# Mutational analysis of a nanobody interface on a bacterial VOC family protein

## The starting design and how it sat

The target was a bacterial protein of the vicinal oxygen chelate (VOC) family, and the binder was a nanobody of 120 residues. Structures and binding effects alike were computed, the latter from a model's appraisal of each interface, and nothing was measured.

Target sequence: MAVKPIPEGYPQVSPYLIVPDVPRLIDFLTQAFGATEIQRHEDSAGAVAHAEVRIGDSVIMMGGTTDQWPPFPGAVYVYVEDVDAAYRRALETGATSLNEPADQFYGDRCAGVKDTNGNMWFIGTRIEDLSKEEMARRNKVEMEKRAQAAAKAAPPAT

Starting nanobody sequence: QVQLQESGGGLVQPGGSLRLSCAASGSTSSILFFGWYRQAPGKQREQVATIFSSGSTRYADSVKGRFTISRDNAKNTVYLQMNSLKPEDTAVYYCNAGYNDSEGKYKDSWGQGTQVTVSS

Computed backbone of the complex, before any changes:
Amino acid sequence: MAVKPIPEGYPQVSPYLIVPDVPRLIDFLTQAFGATEIQRHEDSAGAVAHAEVRIGDSVIMMGGTTDQWPPFPGAVYVYVEDVDAAYRRALETGATSLNEPADQFYGDRCAGVKDTNGNMWFIGTRIEDLSKEEMARRNKVEMEKRAQAAAKAAPPAT
Amino acid sequence: QVQLQESGGGLVQPGGSLRLSCAASGSTSSILFFGWYRQAPGKQREQVATIFSSGSTRYADSVKGRFTISRDNAKNTVYLQMNSLKPEDTAVYYCNAGYNDSEGKYKDSWGQGTQVTVSS
């Protein structure tokens, strides 16, 4: 069979996370998001040098830290069916909360966690589809709210 | 599509041992991990132990060194060996499994629970 430049089952773009504890990252992704292992490659000392997991239609790649490849924390946004359940599972695997689940003006219910390797995971469930016009309107209202809050907190101009 | 049934709970003296079992049925080849949770009256449910399909295990600090999670893939059964039991281990213990359903959606299943009582 002919070689495919973009292998079947892989998206064109995949995050690559460099972490001190690859097995723990795999366990976190499995319990939080239902990730399934695609590949795992160990070095001569038995440490995991490279791994890949699938979450739905996407792939997360990862590698262990070395002298040449220091830790490189990432930030990833993950859409899930139920953000409240995913957030709970993430905390149960040892992640710490960045933001509790909350409805956002842009139509997602969103939460944030930091895993034990230091990566940030923003977790969202789309709860409302917005037209471009409604999104623009809500964005304007939100920016006005933030400007008013900033002005209220600022010292009076002299 | 994954059903879980716990067994092995009961009354035990402090310092004693129990072995909980959790039999899985249904679409068991799609199971990514098994977990044991517990809930004491008036408390939030807490994770006790997890075993992943890779064989990796994780434990709550309160049970580490006393409890051991294991699985028998041929029987689709997960076990929790509980040694050196203390009164604070008294709770309903729940088996949990995470899996991807036939549509590729990530879900979990829960057993009905089995009571463990460490006698006062």
């Amino acid at each position: 069979m002919a070689v495919k430049p973009i292998p079947e089952g892989y998206p064109q773009v995949s995050p690559y996370l460099i972490v001190p504890d690859v097995p723990r990252l795999i366990d976190f992704l499995t319990q939080a998001f239902g990730a399934t292992e695609i590949q795992r490659h160990e070095d001569s000392a038995g440490a995991v040098a490279h791994a890949e997991v699938r979450i739905g239609d996407s792939v997360i790649m990862m590698g262990g830290t070395t002298d040449q490849w220091p830790p490189f924390p990432g930030a990833v946004y993950v859409y899930v069916e139920d953000v409240d359940a995913a957030y709970r599972r993430a905390l149960e695997t040892g992640a710490t909360s960045l933001n509790e689940p909350a409805d956002q003006f842009y139509g997602d219910r969103c939460a944030g966690v930091k895993d034990t390797n230091g990566n940030m995971w923003f977790i969202g469930t789309r709860i409302e589809d917005l037209s471009k016009e409604e999104m623009a309107r809500r964005n304007k209202v939100e920016m006005e709210k933030r400007a008013q809050a900033a002005a209220k907190a600022a010292p009076p101009a002299t | 599509q994954v059903q879980l049934q716990e067994s092995g709970g009961g009354l035990v003296q402090p310092g004693g041992s129990l072995r909980l079992s959790c039999a899985a049925s249904g679409s068991t080849s799609s199971i990514l991990f098994f977990g044991w949770y517990r809930q004491a009256p008036g408390k939030q449910r807490e994770q006790v132990a997890t075993i992943f399909s890779s064989g990796s295990t994780r434990y709550a600090d309160s049970v580490k060194g006393r409890f051991t999670i294991s699985r028998d893939n041929a029987k689709n059964t997960v076990y929790l060996q509980m040694n050196s039991l203390k009164p604070e281990d008294t709770a309903v213990y729940y088996c949990n499994a995470g899996y991807n359903d036939s549509e590729g959606k990530y879900k979990d299943s829960w057993g009905q629970g089995t009571q463990v009582t460490v006698s006062s």

Residues were numbered sequentially along each chain, not by an antibody scheme. Target residues are always labelled as such.

The modelled nanobody lay across a largely helical surface with all three CDRs. From CDR1, Leu32 and Phe33 covered target Thr30, Gln31 and Gly34. From CDR2, Phe52 rested on target Asp27 and Thr30, Ser56 hydrogen-bonded to target Asp27, and Arg58 lay against target Arg24 despite their like charges. In CDR3, Asn100 and Tyr106 hydrogen-bonded to the target backbone at Gly34 and Gln31, Lys105 packed against target Glu81, and Asp108 formed salt bridges with target Arg88 and Arg89. The framework residue Tyr37 added hydrogen bonds to target Gln31 and Glu92. This design was the first parent; a variant replaced it only when predicted to bind better.

## The arginine pair, the CDR1 tip and the CDR2 aromatic

The first variant carried D108Y, near the end of CDR3. Asp108 had paired with target Arg88 and Arg89. As long as D108Y was included, the binder was predicted to track the parent closely, and the parent was kept. Tyr108 packed on target Arg89 but made no salt bridge. Aromatic contact with the arginine may have made up for the lost charge pairing.

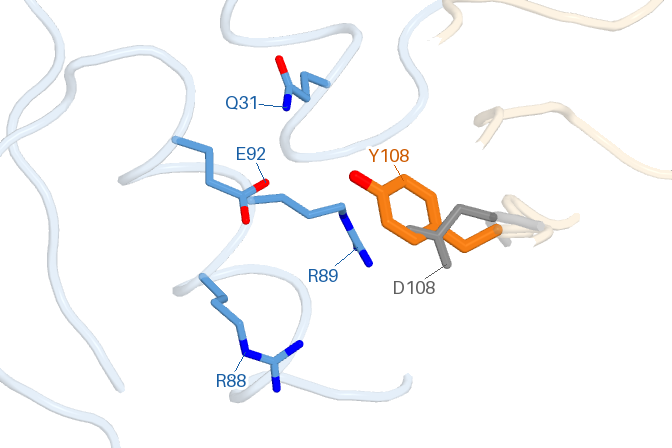
Close-up of D108Y with target Gln31, Arg88, Arg89 and Glu92; the old side chain is gray, the new one orange and the target's residues blue. Each close-up shows one of several predicted models, with close polar atoms joined by dashes; the description keeps to bonds found in a majority of the models.

The next variant carried L32F in CDR1, where Leu32 had packed on target Thr30 and Gly34. What happened to predicted binding with L32F was that it went down, by a large margin, and the parent stayed. The model gave no dependable placement for the variant, so its contacts could not be read. The larger phenylalanine may simply have been too bulky for this spot.

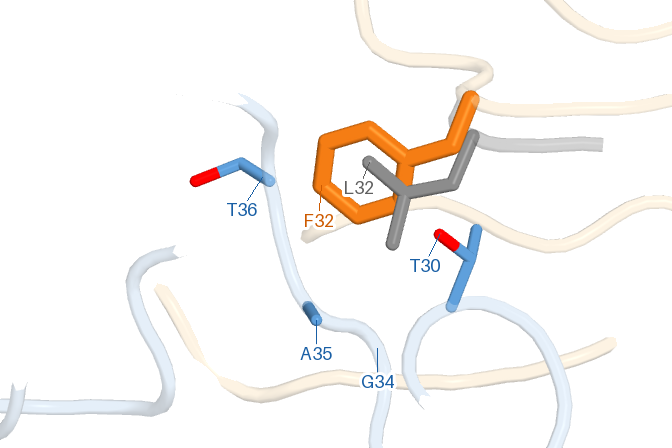
Close-up of L32F with target Thr30, Gly34, Ala35 and Thr36.

In CDR2, F52L replaced an aromatic side chain that had packed on target Asp27 and Thr30. With F52L in place, predicted binding stayed level, and the parent was retained. Leu52 kept both contacts. Elsewhere, Phe33 moved its packing from target Thr30 to Arg89, and Arg58 gained a hydrogen bond to the backbone of target Glu92. Leucine is also hydrophobic, which probably explains why it served about as well.

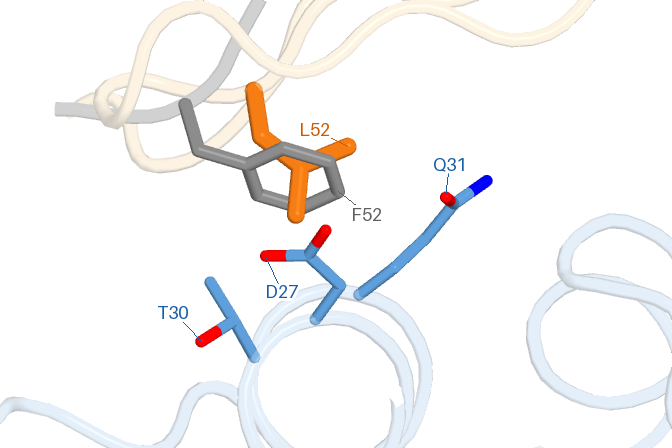
Close-up of F52L with target Asp27, Thr30 and Gln31.

## The CDR1 aromatic and the centre of CDR3

F33A cut back the CDR1 phenylalanine that had packed on target Thr30 and Gln31. If F33A were engineered into this binder, the target was expected to find it a much looser partner, so the parent was unchanged. Again the model settled on no reliable arrangement. Alanine offers neither a broad surface nor a polar group, which plausibly left this part of the helix poorly covered.

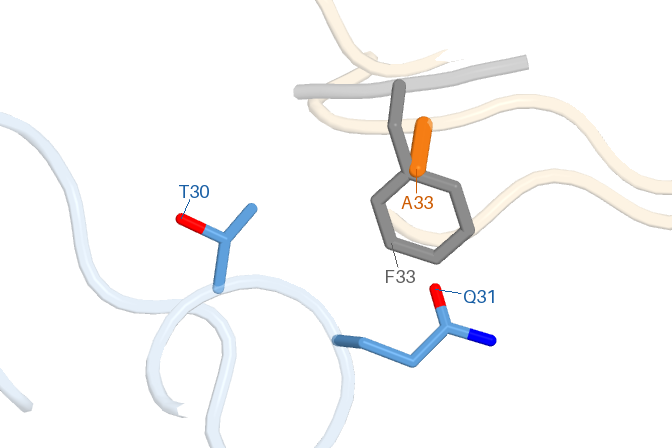
Close-up of F33A with target Thr30 and Gln31.

Y106T altered the middle of CDR3. Tyr106 had hydrogen-bonded to the backbone of target Gln31 and packed on target Gln31, Phe33, Gly34 and Arg89. Y106T, when placed in the parent, was predicted to leave binding to the target where it was, and the parent was kept. Thr106 hydrogen-bonded to the backbone of target Phe33 and still packed on Phe33 and Gly34. The smaller residue thus kept a polar and a nonpolar contact, which may have been enough.

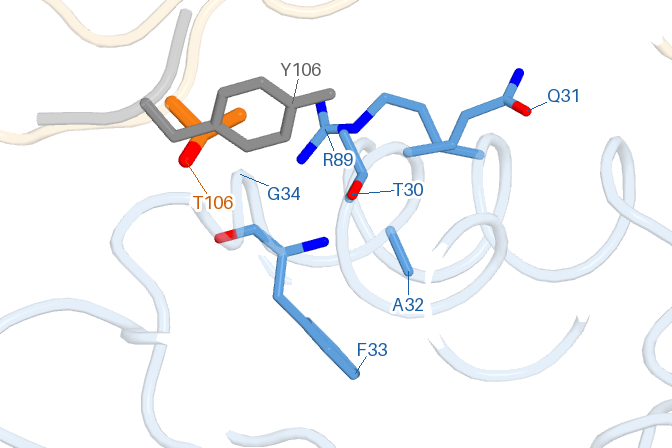
Close-up of Y106T with target Thr30, Gln31, Ala32, Phe33, Gly34 and Arg89.

## CDR2 and CDR3 revisited

F52S put a small polar residue where Phe52 had covered target Asp27 and Thr30. Of the two, the parent and the F52S variant, the better predicted binder was neither, and the parent remained. Ser52 held no steady contact with the target. Hydrogen bonds from Tyr37 to target Glu92, from Ser56 to target Asp27 and from Asn100 to the backbone of target Gly34 were also lost. The contacts alone do not explain how binding held level.

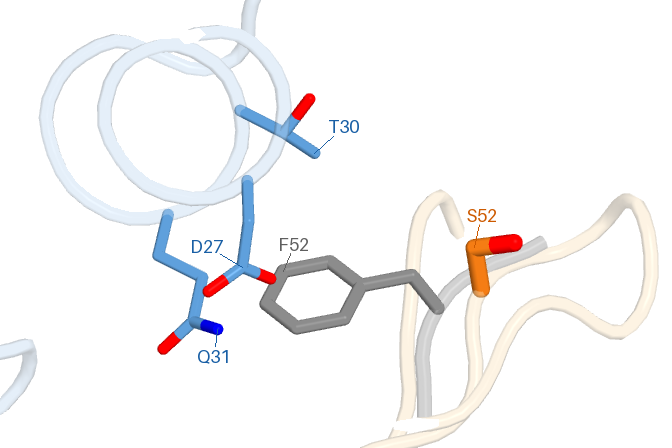
Close-up of F52S with target Asp27, Thr30 and Gln31.

Y106W exchanged one aromatic for a larger one at the position that had touched target Gln31, Phe33, Gly34 and Arg89. As long as Y106W was included, the binder was expected to keep pace with the parent, which was not replaced. Trp106 packed on target Phe33, Gly34 and Arg89 but lost the hydrogen bond to the backbone of Gln31. Retained nonpolar contact probably offset that loss.

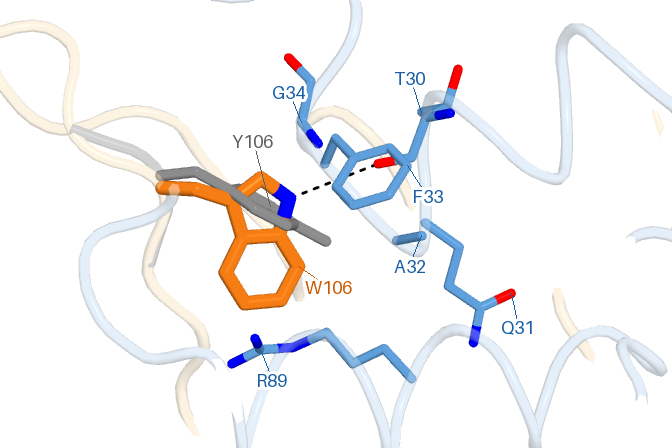
Close-up of Y106W with target Thr30, Gln31, Ala32, Phe33, Gly34 and Arg89.

## Polar and charged replacements in CDR1 and CDR2

F33N placed a polar side chain where Phe33 had packed on target Thr30 and Gln31. What happened to predicted binding with F33N was that it stayed put, and so did the parent. Asn33 hydrogen-bonded to target Gln31. Phe52 shifted from target Thr30 to Thr93, Ser54 replaced Ser56 as the hydrogen-bonding partner of target Asp27, and Arg58 reached the backbone of target Glu92. A polar partner for Gln31 may have substituted for aromatic packing, something alanine could not offer.

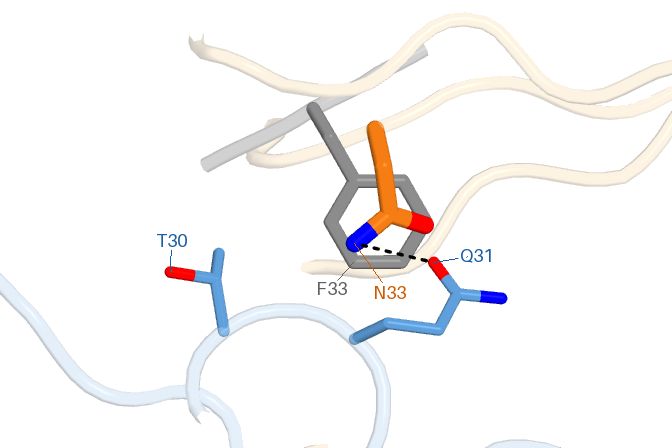
Close-up of F33N with target Thr30 and Gln31.

F52R brought a long, positively charged side chain to the CDR2 position facing target Asp27 and Thr30. With F52R in place, predicted binding fell steeply, and the parent was kept. No trustworthy placement emerged. Leucine and serine had been tolerated here, so the trouble may lie in arginine's combination of length and charge, although target Asp27 could in principle have welcomed a positive group.

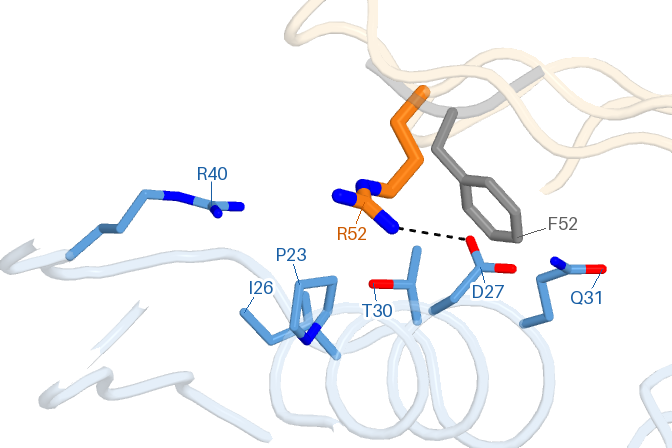
Close-up of F52R with target Pro23, Ile26, Asp27, Thr30, Gln31 and Arg40.

R58L removed the charge from a CDR2 residue that had packed on target Arg24 in spite of like-charge repulsion. If R58L were engineered into this binder, the target was expected to find it an unchanged partner, and the parent stood. Leu58 packed on target Arg24 and Thr93. Relief of repulsion may have been balanced by the loss of arginine's polar reach.

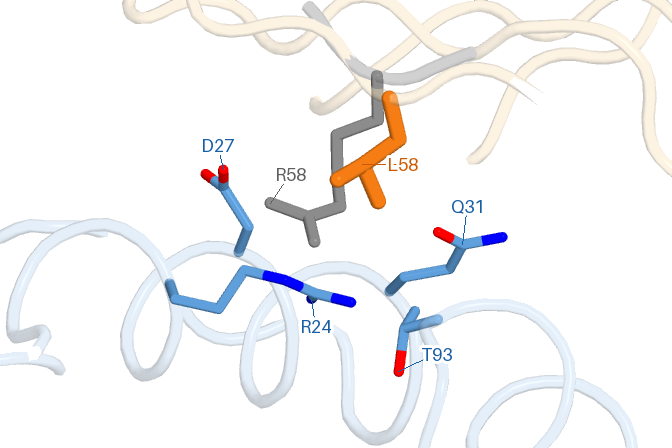
Close-up of R58L with target Arg24, Asp27, Gln31 and Thr93.

S54I changed a small CDR2 residue that had made only marginal contact with target Asp27 and Arg40. S54I, when placed in the parent, was predicted to shift binding to the target strongly in the unfavorable direction, and the parent was retained. The modelled variant had no reliable arrangement to inspect. A bulky, greasy side chain was probably ill suited to a place beside two charged residues.

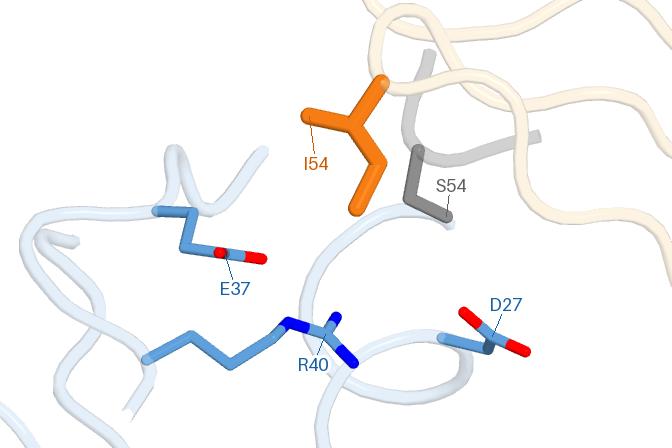
Close-up of S54I with target Asp27, Glu37 and Arg40.

## The arginine pair and the CDR2 serine

D108E lengthened the acidic side chain that had bridged target Arg88 and Arg89. Of the two, the parent and the D108E variant, the better predicted binder was the variant, which became the new parent. Glu108 kept both salt bridges and also packed on target Arg89. Its extra length probably allowed that added contact without giving up the charge pairing.

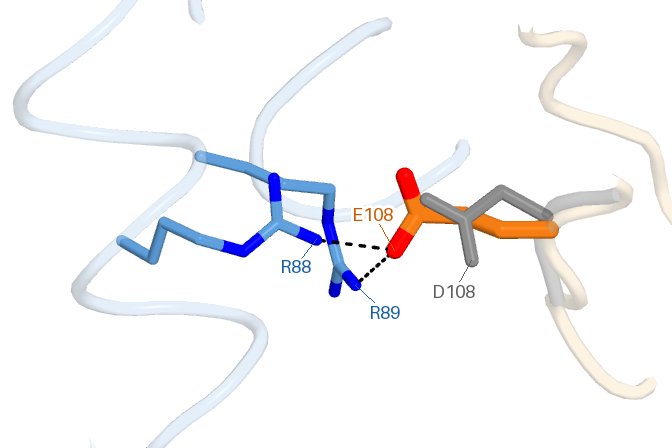
Close-up of D108E with target Arg88 and Arg89.

E108R then reversed the charge at the same position, where Glu108 had bridged target Arg88 and Arg89. As long as E108R was included, the binder was predicted to underperform the parent, which therefore stayed. Arg108 formed a salt bridge with target Glu92 and packed on Arg89, but now sat close to that residue with the same charge. The new pairing probably did not compensate for repulsion in a positively charged patch.

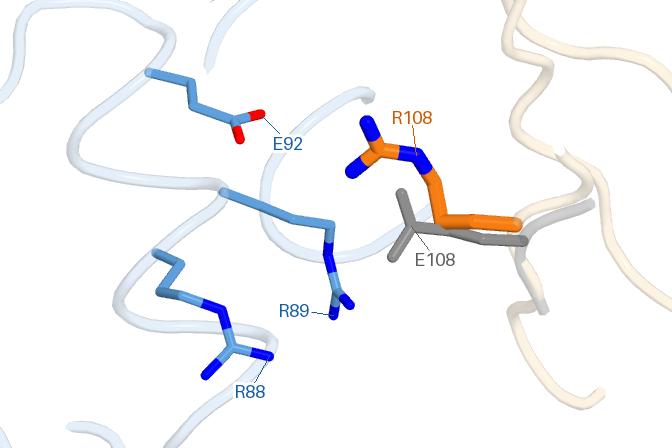
Close-up of E108R with target Arg88, Arg89 and Glu92.

S54D gave the lightly engaged serine near target Asp27 and Arg40 a negative charge. What happened to predicted binding with S54D was that it dropped sharply, and the parent was kept. No dependable pose was available. Repulsion from target Asp27 is a likely contributor, though nearby Arg40 makes this uncertain.

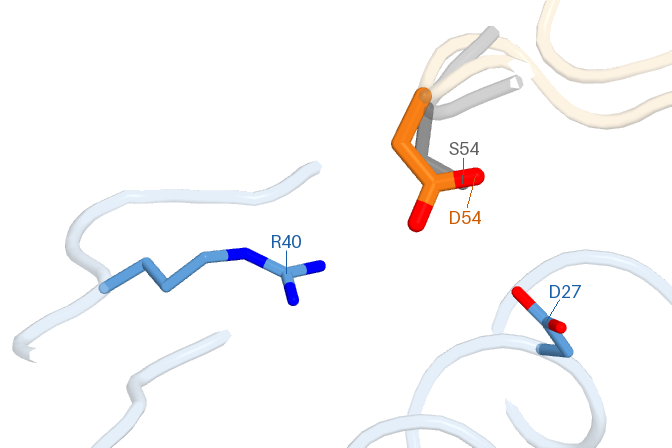
Close-up of S54D, with the variant laid onto the earlier design's pose, and target Asp27 and Arg40.

## The CDR2 aromatic and the centre of CDR3 in the Glu108 background

F52L was made again, now alongside Glu108. In this parent, Phe52 packed on target Asp27, Thr30 and Gln31. With F52L in place, predicted binding rose, and the variant became the parent. Leu52 kept its contacts with Asp27 and Thr30. Phe33 gained packing on target Arg89, Tyr37 a hydrogen bond to Arg88, and Tyr106 one to the backbone of Thr30, while Arg58 lost its packing on Arg24. These gains may have contributed, but the contacts do not show why the same mutation had been neutral beside Asp108.

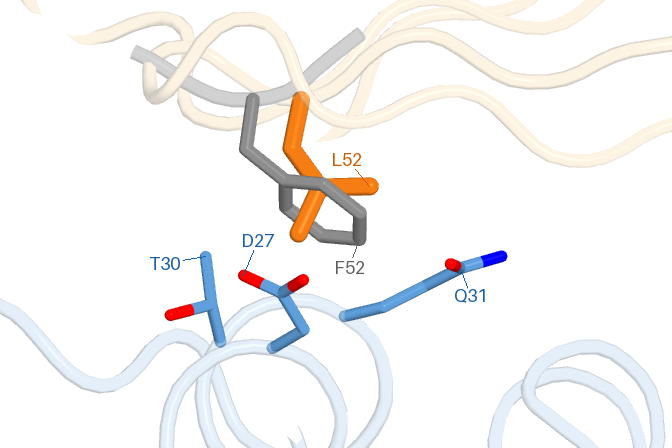
Close-up of F52L with target Asp27, Thr30 and Gln31.

Y106L replaced the tyrosine that had hydrogen-bonded to the backbone of target Thr30 and Gln31 and packed on Gln31, Phe33, Gly34 and Arg89. If Y106L were engineered into this binder, the target was expected to find it a tighter partner, and the variant was carried forward. Leu106 lost the hydrogen bonds but still packed on Phe33, Gly34 and Arg89, while neighbouring Lys107 gained a salt bridge with target Glu81. Compact hydrophobic packing, together with that salt bridge, may have outweighed the lost polar contacts.

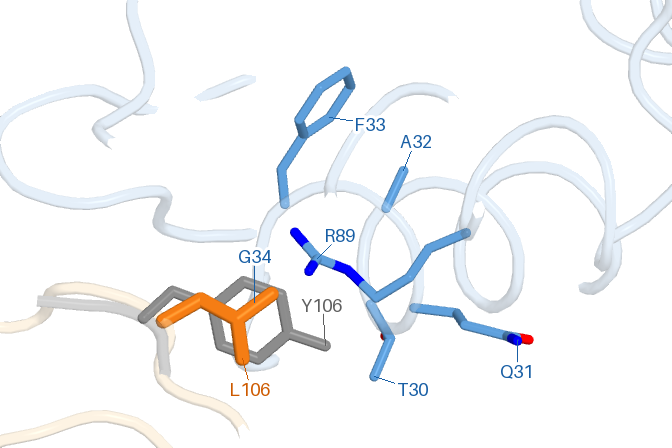
Close-up of Y106L with target Thr30, Gln31, Ala32, Phe33, Gly34 and Arg89.

## The final interface

The best design overall was this last variant, which combined D108E, F52L and Y106L. It was predicted to bind far better than the starting nanobody.

Final nanobody sequence: QVQLQESGGGLVQPGGSLRLSCAASGSTSSILFFGWYRQAPGKQREQVATILSSGSTRYADSVKGRFTISRDNAKNTVYLQMNSLKPEDTAVYYCNAGYNDSEGKLKESWGQGTQVTVSS

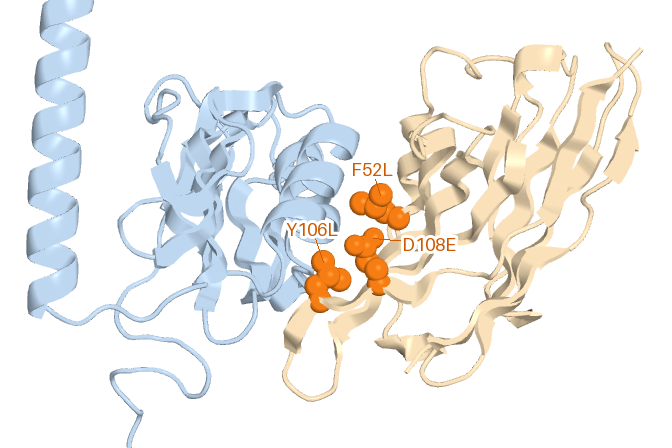
The whole final complex, with the target pale blue, the binder pale orange and the side chains that differ from the start shown as orange spheres.

## What this target wants from a binder

The predictions favored an acidic side chain at binder position 108, facing target Arg88 and Arg89. Glutamate was preferred to aspartate, tyrosine roughly matched aspartate, and arginine was worse than glutamate. At position 106, facing target Phe33, Gly34 and Arg89, threonine and tryptophan matched tyrosine in the starting background. Leucine improved on tyrosine, but was tried only after the other two changes had been made.

In CDR1, leucine was favored over phenylalanine at position 32. Position 33 needed a side chain able to engage target Gln31, whether by packing or by hydrogen bonding, and alanine was to be avoided. In CDR2, position 52 accepted phenylalanine, leucine or serine, with leucine's advantage seen only beside Glu108, whereas arginine was strongly disfavored. Position 54, near target Asp27, favored the small serine over isoleucine or aspartate. Position 58 tolerated either arginine or leucine.

Tyr37, Ser56, Asn100, Lys105 and Lys107 also touched the target in the final model, but were never varied, so their importance remains open. Broadly, the predictions favored acidic groups opposite the target's arginines and modest hydrophobic side chains over its helical surface, and disfavored added bulk or charge close to Asp27.